Mutating a nanobody against a bacterial ankyrin repeat protein

The surface covered by the binder consisted mostly of loops, together with a short helical stretch near the target's N terminus. The target was an ankyrin repeat domain-containing protein from Enterobacteriaceae, possibly a single domain of it, and the binder was a nanobody of 117 residues.

Target sequence: MTPANDVLSKQISELAYKGQWEPLLNVLENYPSFINAASEKGYTPLHQAAWHGAKRPVIGKLLRMGADKTLATYNKLQTPLDIALEKNR

Starting nanobody: QVQLQESGGGLVQPGGSLRLSCAASGSIGSILRMGWYRQAPGKQREPVAISDSNGNTHYAEPVKGRFTISRDNAQNKVYLQMNSLKPEDTAVYYCWLYAPGSVPPSWGQGTQVTVSS

Predicted complex (target, then binder):
Amino acid sequence: MTPANDVLSKQISELAYKGQWEPLLNVLENYPSFINAASEKGYTPLHQAAWHGAKRPVIGKLLRMGADKTLATYNKLQTPLDIALEKNR
Amino acid sequence: QVQLQESGGGLVQPGGSLRLSCAASGSIGSILRMGWYRQAPGKQREPVAISDSNGNTHYAEPVKGRFTISRDNAQNKVYLQMNSLKPEDTAVYYCWLYAPGSVPPSWGQGTQVTVSS
């Protein structure tokens, strides 16, 4: 029986929301199918990395693990690139 | 797992209308979000419309006012009514869903929409 996928998705979303990249990547290495787990508003780890301005090693690792750069948030339909451009203006 | 089946695509003249349908089946819990993405030749897949279980909807700017998303929560279906179609709407349209505990999000196989004179 899979433990509640909601609990794991929420943990991953909270780590990404807080910018806690090392714990996030450790969890994702153990549960790689959750690389695109989304918050209630549709933010994946890659969206949060874009929002926080995460460094290239973090971004690269997320992409190598299969982060989908085409996914849009549910509230503003923003891809991770849209967020990065908005933050850099 | 989860299976998504799109239908309703086809060839239509500019100014015309099409209605896309998508049905979700398989082993899924409550579906929170369903929606549509599209991919034109040579372009990245882009979002079109998203509907949540509360009836809230969100649209990409190029389609606002022309496309309407709706869903049938009892049957786990989502629809995309496309009016005033333009050649730039030509793309493969993909159904998409999100449910808690379903990771990654599920995608359909796509349905071709071609808008040409």
């Amino acid at each position: 029986m899979t433990p509640a996928n909601d609990v794991l998705s929420k943990q991953i979303s909270e780590l990404a929301y807080k910018g806690q990249w090392e714990p996030l990547l450790n969890v994702l290495e153990n549960y790689p199918s959750f690389i695109n787990a989304a918050s209630e508003k549709g933010y994946t780890p890659l969206h949060q990395a874009a929002w926080h301005g995460a460094k290239r090693p973090v971004i690269g690792k997320l992409l190598r693990m299969g982060a989908d750069k085409t996914l849009a948030t549910y509230n503003k339909l923003q891809t991770p690139l849209d967020i990065a451009l908005e933050k850099n203006r | 797992q989860v299976q998504l089946q799109e239908s309703g695509g086809g060839l239509v003249q500019p100014g015309g209308s099409l209605r896309l349908s998508c049905a979700a089946s398989g082993s899924i819990g409550s579906i929170l979000r369903m929606g549509w993405y599209r991919q034109a030749p040579g372009k990245q897949r882009e979002p079109v419309a998203i509907s949540d279980s509360n009836g809230n909807t969100h649209y990409a700017e190029p389609v606002k006012g022309r496309f309407t998303i709706s869903r049938d929560n009892a049957q786990n279906k989502v629809y995309l009514q496309m009016n005033s179609l333009k050649p730039e709407d030509t793309a493969v349209y993909y159904c998409w869903l999100y449910a808690p505990g379903s990771v990654p999000p599920s995608w359909g196989q796509g349905t071709q929409v071609t808008v040409s004179s």

All structures and binding effects described here were computed, and none was measured. Nanobody residues are numbered sequentially along the chain, without an antibody numbering scheme. Each variant was compared with the parent sequence, meaning the best design up to that point. The starting nanobody could not be placed on the target with confidence, so it offered no reliable contacts to reason from.

When introduced into CDR2 of the nanobody, I50L had essentially no effect on predicted binding, and it was not kept. Leucine has the size and hydrophobicity of isoleucine and differs only in where it branches. The position of the binder remained uncertain.

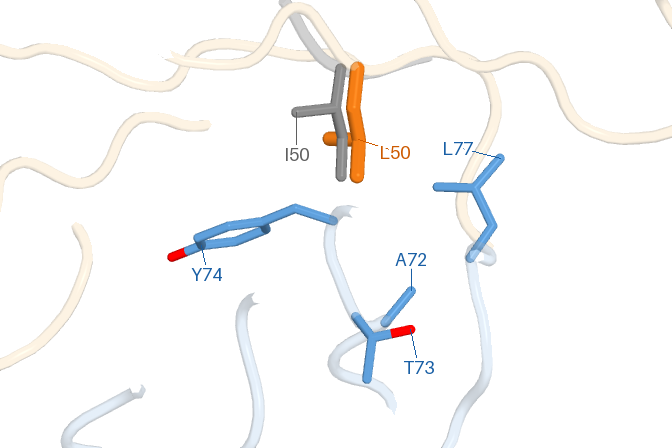
The I50L site near target A72, T73, Y74 and L77, with the old side chain in gray, the new one in orange and target residues in blue. The close-ups each come from a single predicted structure, whose polar contacts are dashed; the text counts only contacts that most of the models share.

The predicted effect of R33L, in CDR1, was affinity-reducing. It replaced a long, positively charged side chain with a branched hydrophobic one. Neither version docked convincingly, so the loss could not be traced to a contact.

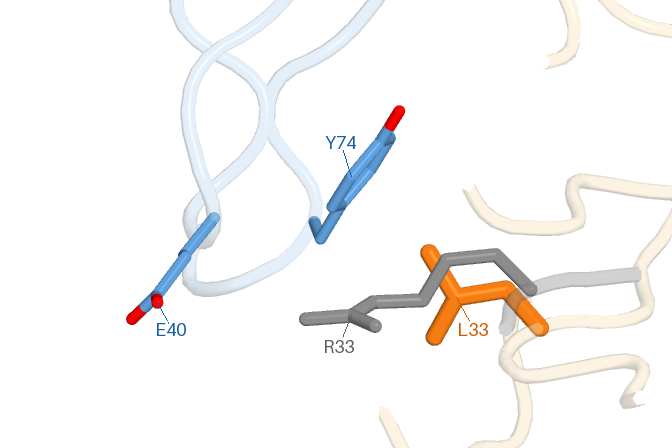
R33L, shown with target E40 and Y74.

Next came Y59T in CDR2, and predicted affinity was maintained. Trading the aromatic ring for a small polar side chain left the docking unsettled, and the parent sequence stayed as it was.

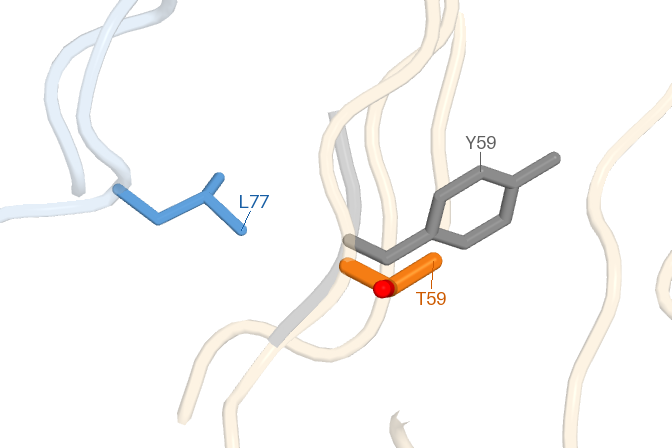
Y59T, shown with target L77.

Placed in CDR2, I50Y impaired predicted binding. Tyrosine is bulkier and more polar than isoleucine and may have been harder to accommodate, although there was no dependable model of the complex in which to check this.

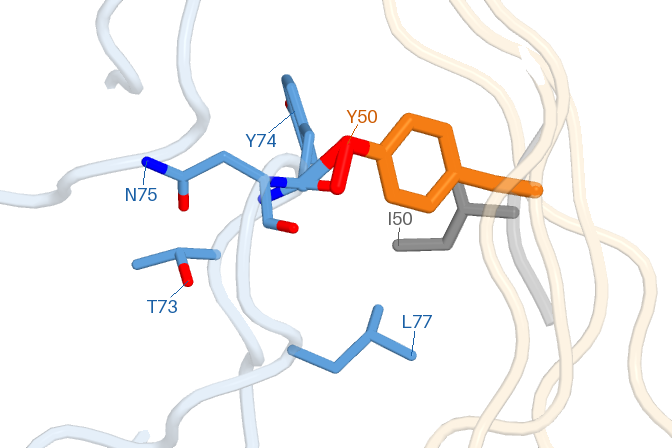
I50Y, shown with target T73, Y74, N75 and L77.

I50R was likewise computed to be affinity-reducing. The binding geometry was again unresolved, but a charge is generally costly at a position that suits a hydrocarbon side chain.

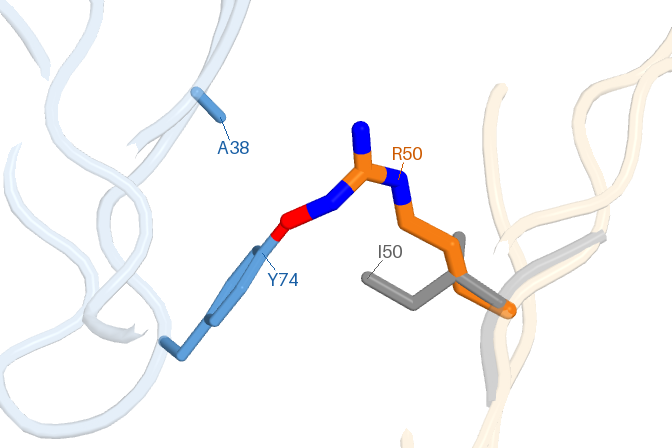
I50R near target A38 and Y74, with the earlier binder superimposed on the variant's pose.

With I50P, predicted affinity worsened as well, and the binder still had no settled placement. Proline restricts the backbone and removes its hydrogen bond donor. Since only leucine had been tolerated here, a reasonable inference was that position 50 preferred a medium-sized aliphatic residue on an ordinary backbone.

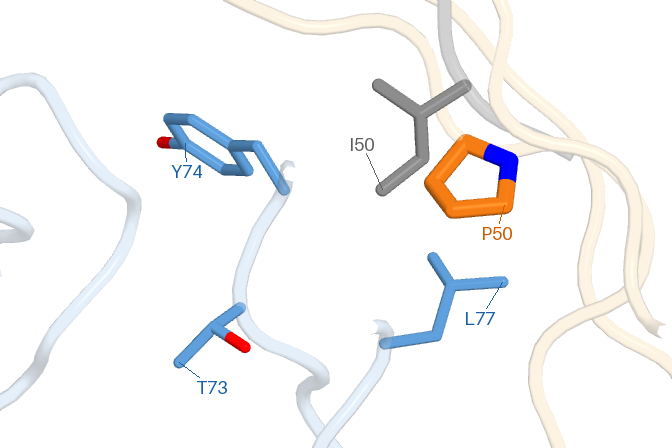
I50P, shown with target T73, Y74 and L77.

Introducing Y98K into CDR3 weakened predicted binding. A flat aromatic ring gave way to a flexible, charged chain, but the models were too uncertain to show what had been lost.

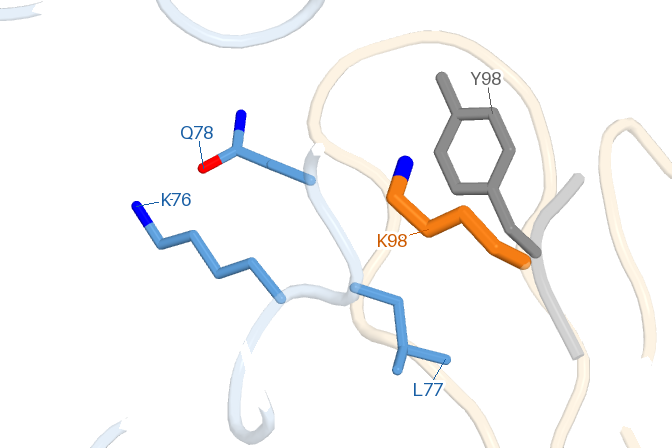
Y98K near target K76, L77 and Q78, with the earlier binder superimposed on the variant's pose.

P100W, also in CDR3, was affinity-neutral in the prediction and was set aside. Tryptophan offered much more surface than proline, yet the added bulk did not establish a clear binding mode.

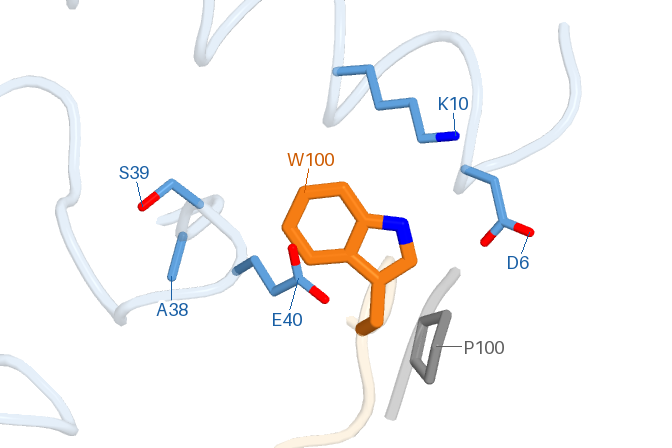
P100W, shown with target D6, K10, A38, S39 and E40.

Further along CDR3 came P105R, and predicted affinity worsened. The mutation put a large cation in place of a compact nonpolar ring, and no trustworthy contacts were available to explain the result.

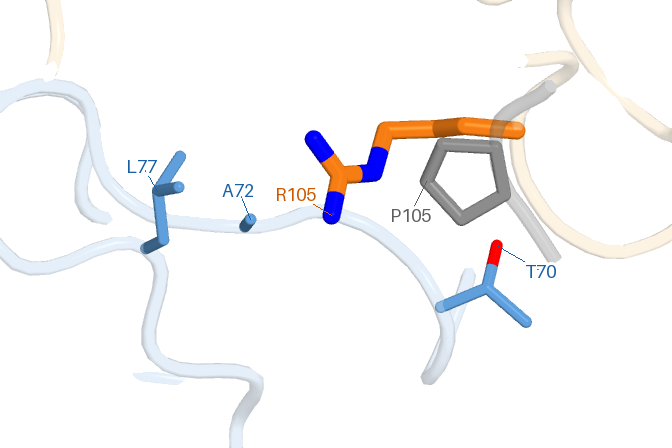
P105R near target T70, A72 and L77, with the earlier binder superimposed on the variant's pose.

At the same position, P105I left predicted binding about unchanged and was not adopted. The docking remained doubtful, but the comparison with arginine suggested that nonpolar character mattered more here than the proline ring itself.

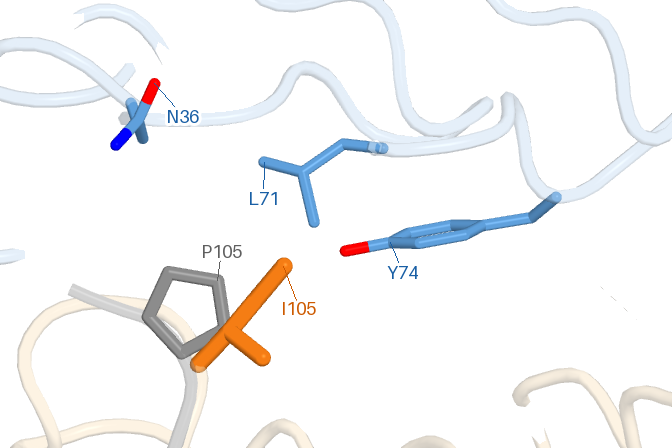
P105I, shown with target N36, L71 and Y74.

The prediction for P104G, in CDR3, was affinity-enhancing, and this variant became the parent sequence. The nanobody now took up a credible position on the target, in which G104 only grazed target N36. So faint a contact could hardly account for the gain. More plausibly, exchanging rigid proline for flexible glycine let CDR3 adopt a shape that brought its other residues against the target.

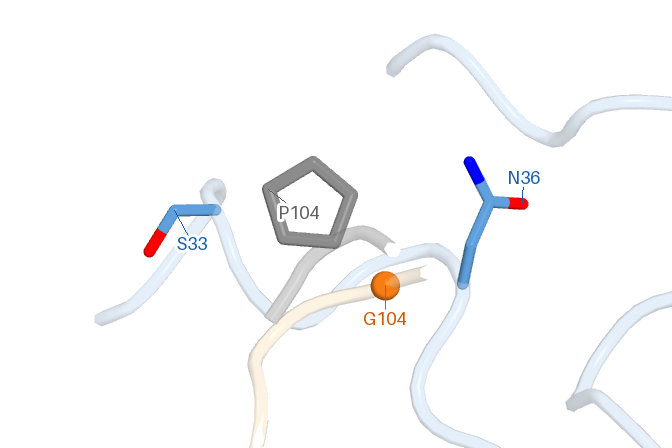
P104G, shown with target S33 and N36.

Y98H was then made in CDR3 of the new parent sequence, and predicted affinity worsened. The binder's Y98 had hydrogen-bonded to the backbone of target A38 while resting against A38 and Y74. With histidine, the complex could no longer be modelled with confidence. Histidine is aromatic but shorter and more polar, and lysine had also fared poorly here, so the site probably depended on tyrosine's combination of a broad ring and a far-reaching hydroxyl.

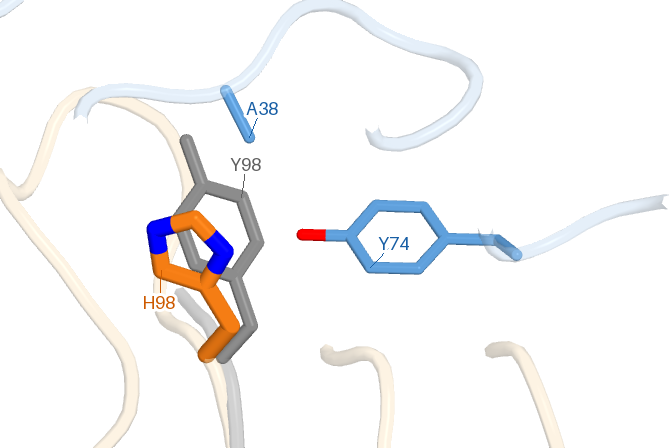
Y98H near target A38 and Y74, with the variant superimposed on the earlier design's pose.

When introduced into CDR2, H58V greatly improved predicted binding, and it was carried forward. The binder's H58 had hydrogen-bonded to the backbone of target Y74 and N75 and had lain against Y74, N75 and L77. Valine kept only the contact with L77, and the binder's I50 also lost touch with target Y74. These losses did not explain a large gain. One possibility was that a small hydrophobic residue suited target L77 better than a polar ring, whose hydrogen bonds may barely have repaid the cost of shedding water.

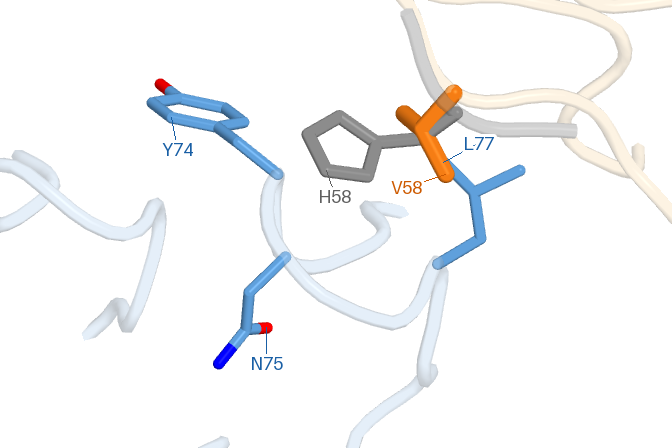
H58V, shown with target Y74, N75 and L77.

R33A, in CDR1, was predicted to be affinity-enhancing and joined the parent sequence. Arginine had hydrogen-bonded to the backbone of target E40 and leaned on Y74, whereas alanine retained only the Y74 contact. Elsewhere, the binder's L32 came to rest on target E40 and its I50 met A72 and Y74, while its R45 stopped packing against T70. The shorter side chain seemed to let neighbouring residues settle closer. Removing the charge was unlikely to be the whole reason, since R33L had lowered predicted affinity. Small size fitted both results, although leucine had been tried in a different parent sequence.

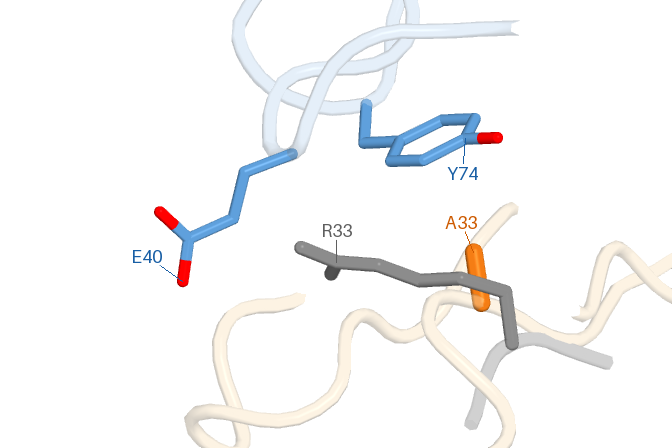
R33A, shown with target E40 and Y74.

Next came V103I in CDR3, and predicted affinity was maintained. Valine had sat against target S33 and F34, and isoleucine preserved these contacts while also reaching N5. Touching a polar residue with the extra carbon apparently added little, and valine was retained.

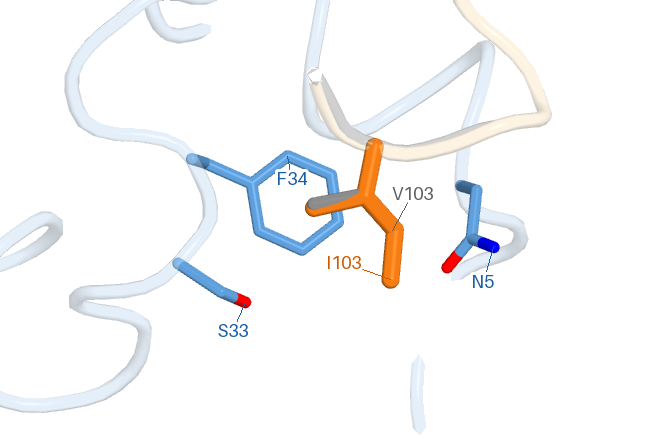
V103I, shown with target N5, S33 and F34.

In CDR2, Y59D made no appreciable difference to predicted binding and was not kept. Tyrosine and aspartate both merely brushed target L77. Together with the neutral result for threonine, this suggested that position 59 lay at the margin of the interface, where size and charge counted for little.

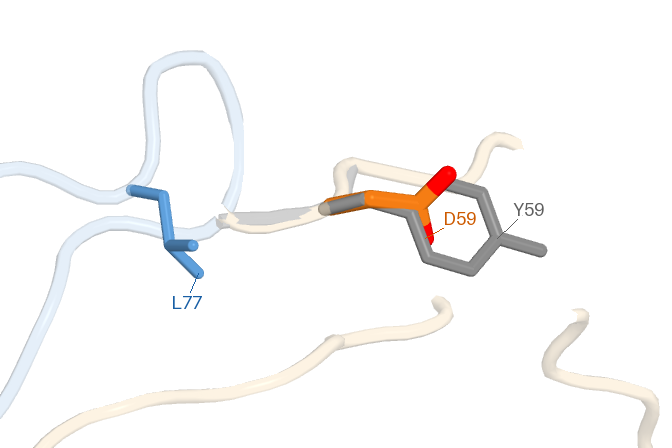
Y59D, shown with target L77.

The best design overall carried R33A, H58V and P104G. It was predicted to bind far better than the starting nanobody, and its interface was modelled with confidence.

Final nanobody: QVQLQESGGGLVQPGGSLRLSCAASGSIGSILAMGWYRQAPGKQREPVAISDSNGNTVYAEPVKGRFTISRDNAQNKVYLQMNSLKPEDTAVYYCWLYAPGSVGPSWGQGTQVTVSS

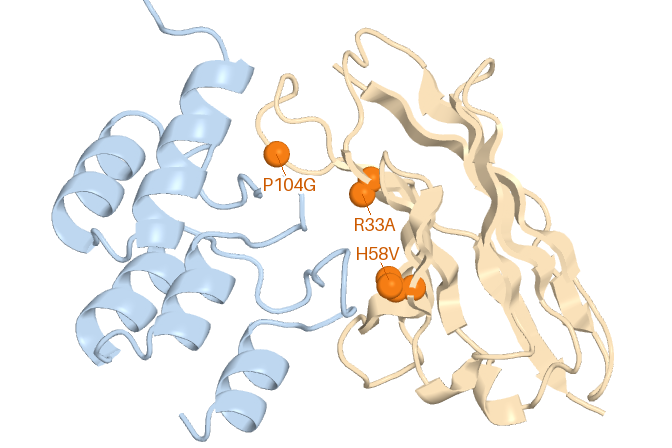
The final complex, with the target in pale blue, the binder in pale orange and the side chains that differ from the start as orange spheres.

Taken together, the predictions favored a largely nonpolar face against the target loop running from L71 to L77. Target Y74 was surrounded by the binder's A33, I50, V58 and W96, and target L77 by P47, I50 and V58. Target L71 was covered by Y37, W96, P105 and W107. The preferred side chains were a very small one at binder position 33, isoleucine or leucine at 50, a compact hydrophobic one at 58 and a nonpolar one at 105, although the evidence at 50 and 105 came from variants whose placement was uncertain.

Polar anchors accompanied this packing in the final model. The binder's Y98 hydrogen-bonded to the backbone of target A38, and both replacements tried there lowered predicted affinity. In the framework, Y37 bonded to the backbone of target A72, and R45 formed a salt bridge with D68 and a hydrogen bond with T70, though neither binder residue was mutated. CDR3 also reached the target helix, through backbone hydrogen bonds from P100 to target S9 and from G101 to target N5.

The predictions thus favored keeping tyrosine at binder position 98 and flexible glycine at 104, with some latitude at 59, 100 and 103. They argued against arginine at 50 or 105, tyrosine or proline at 50, and leucine at 33. They also argued against preserving a side chain merely for its hydrogen bonds, since smaller nonpolar residues were preferred at both 33 and 58.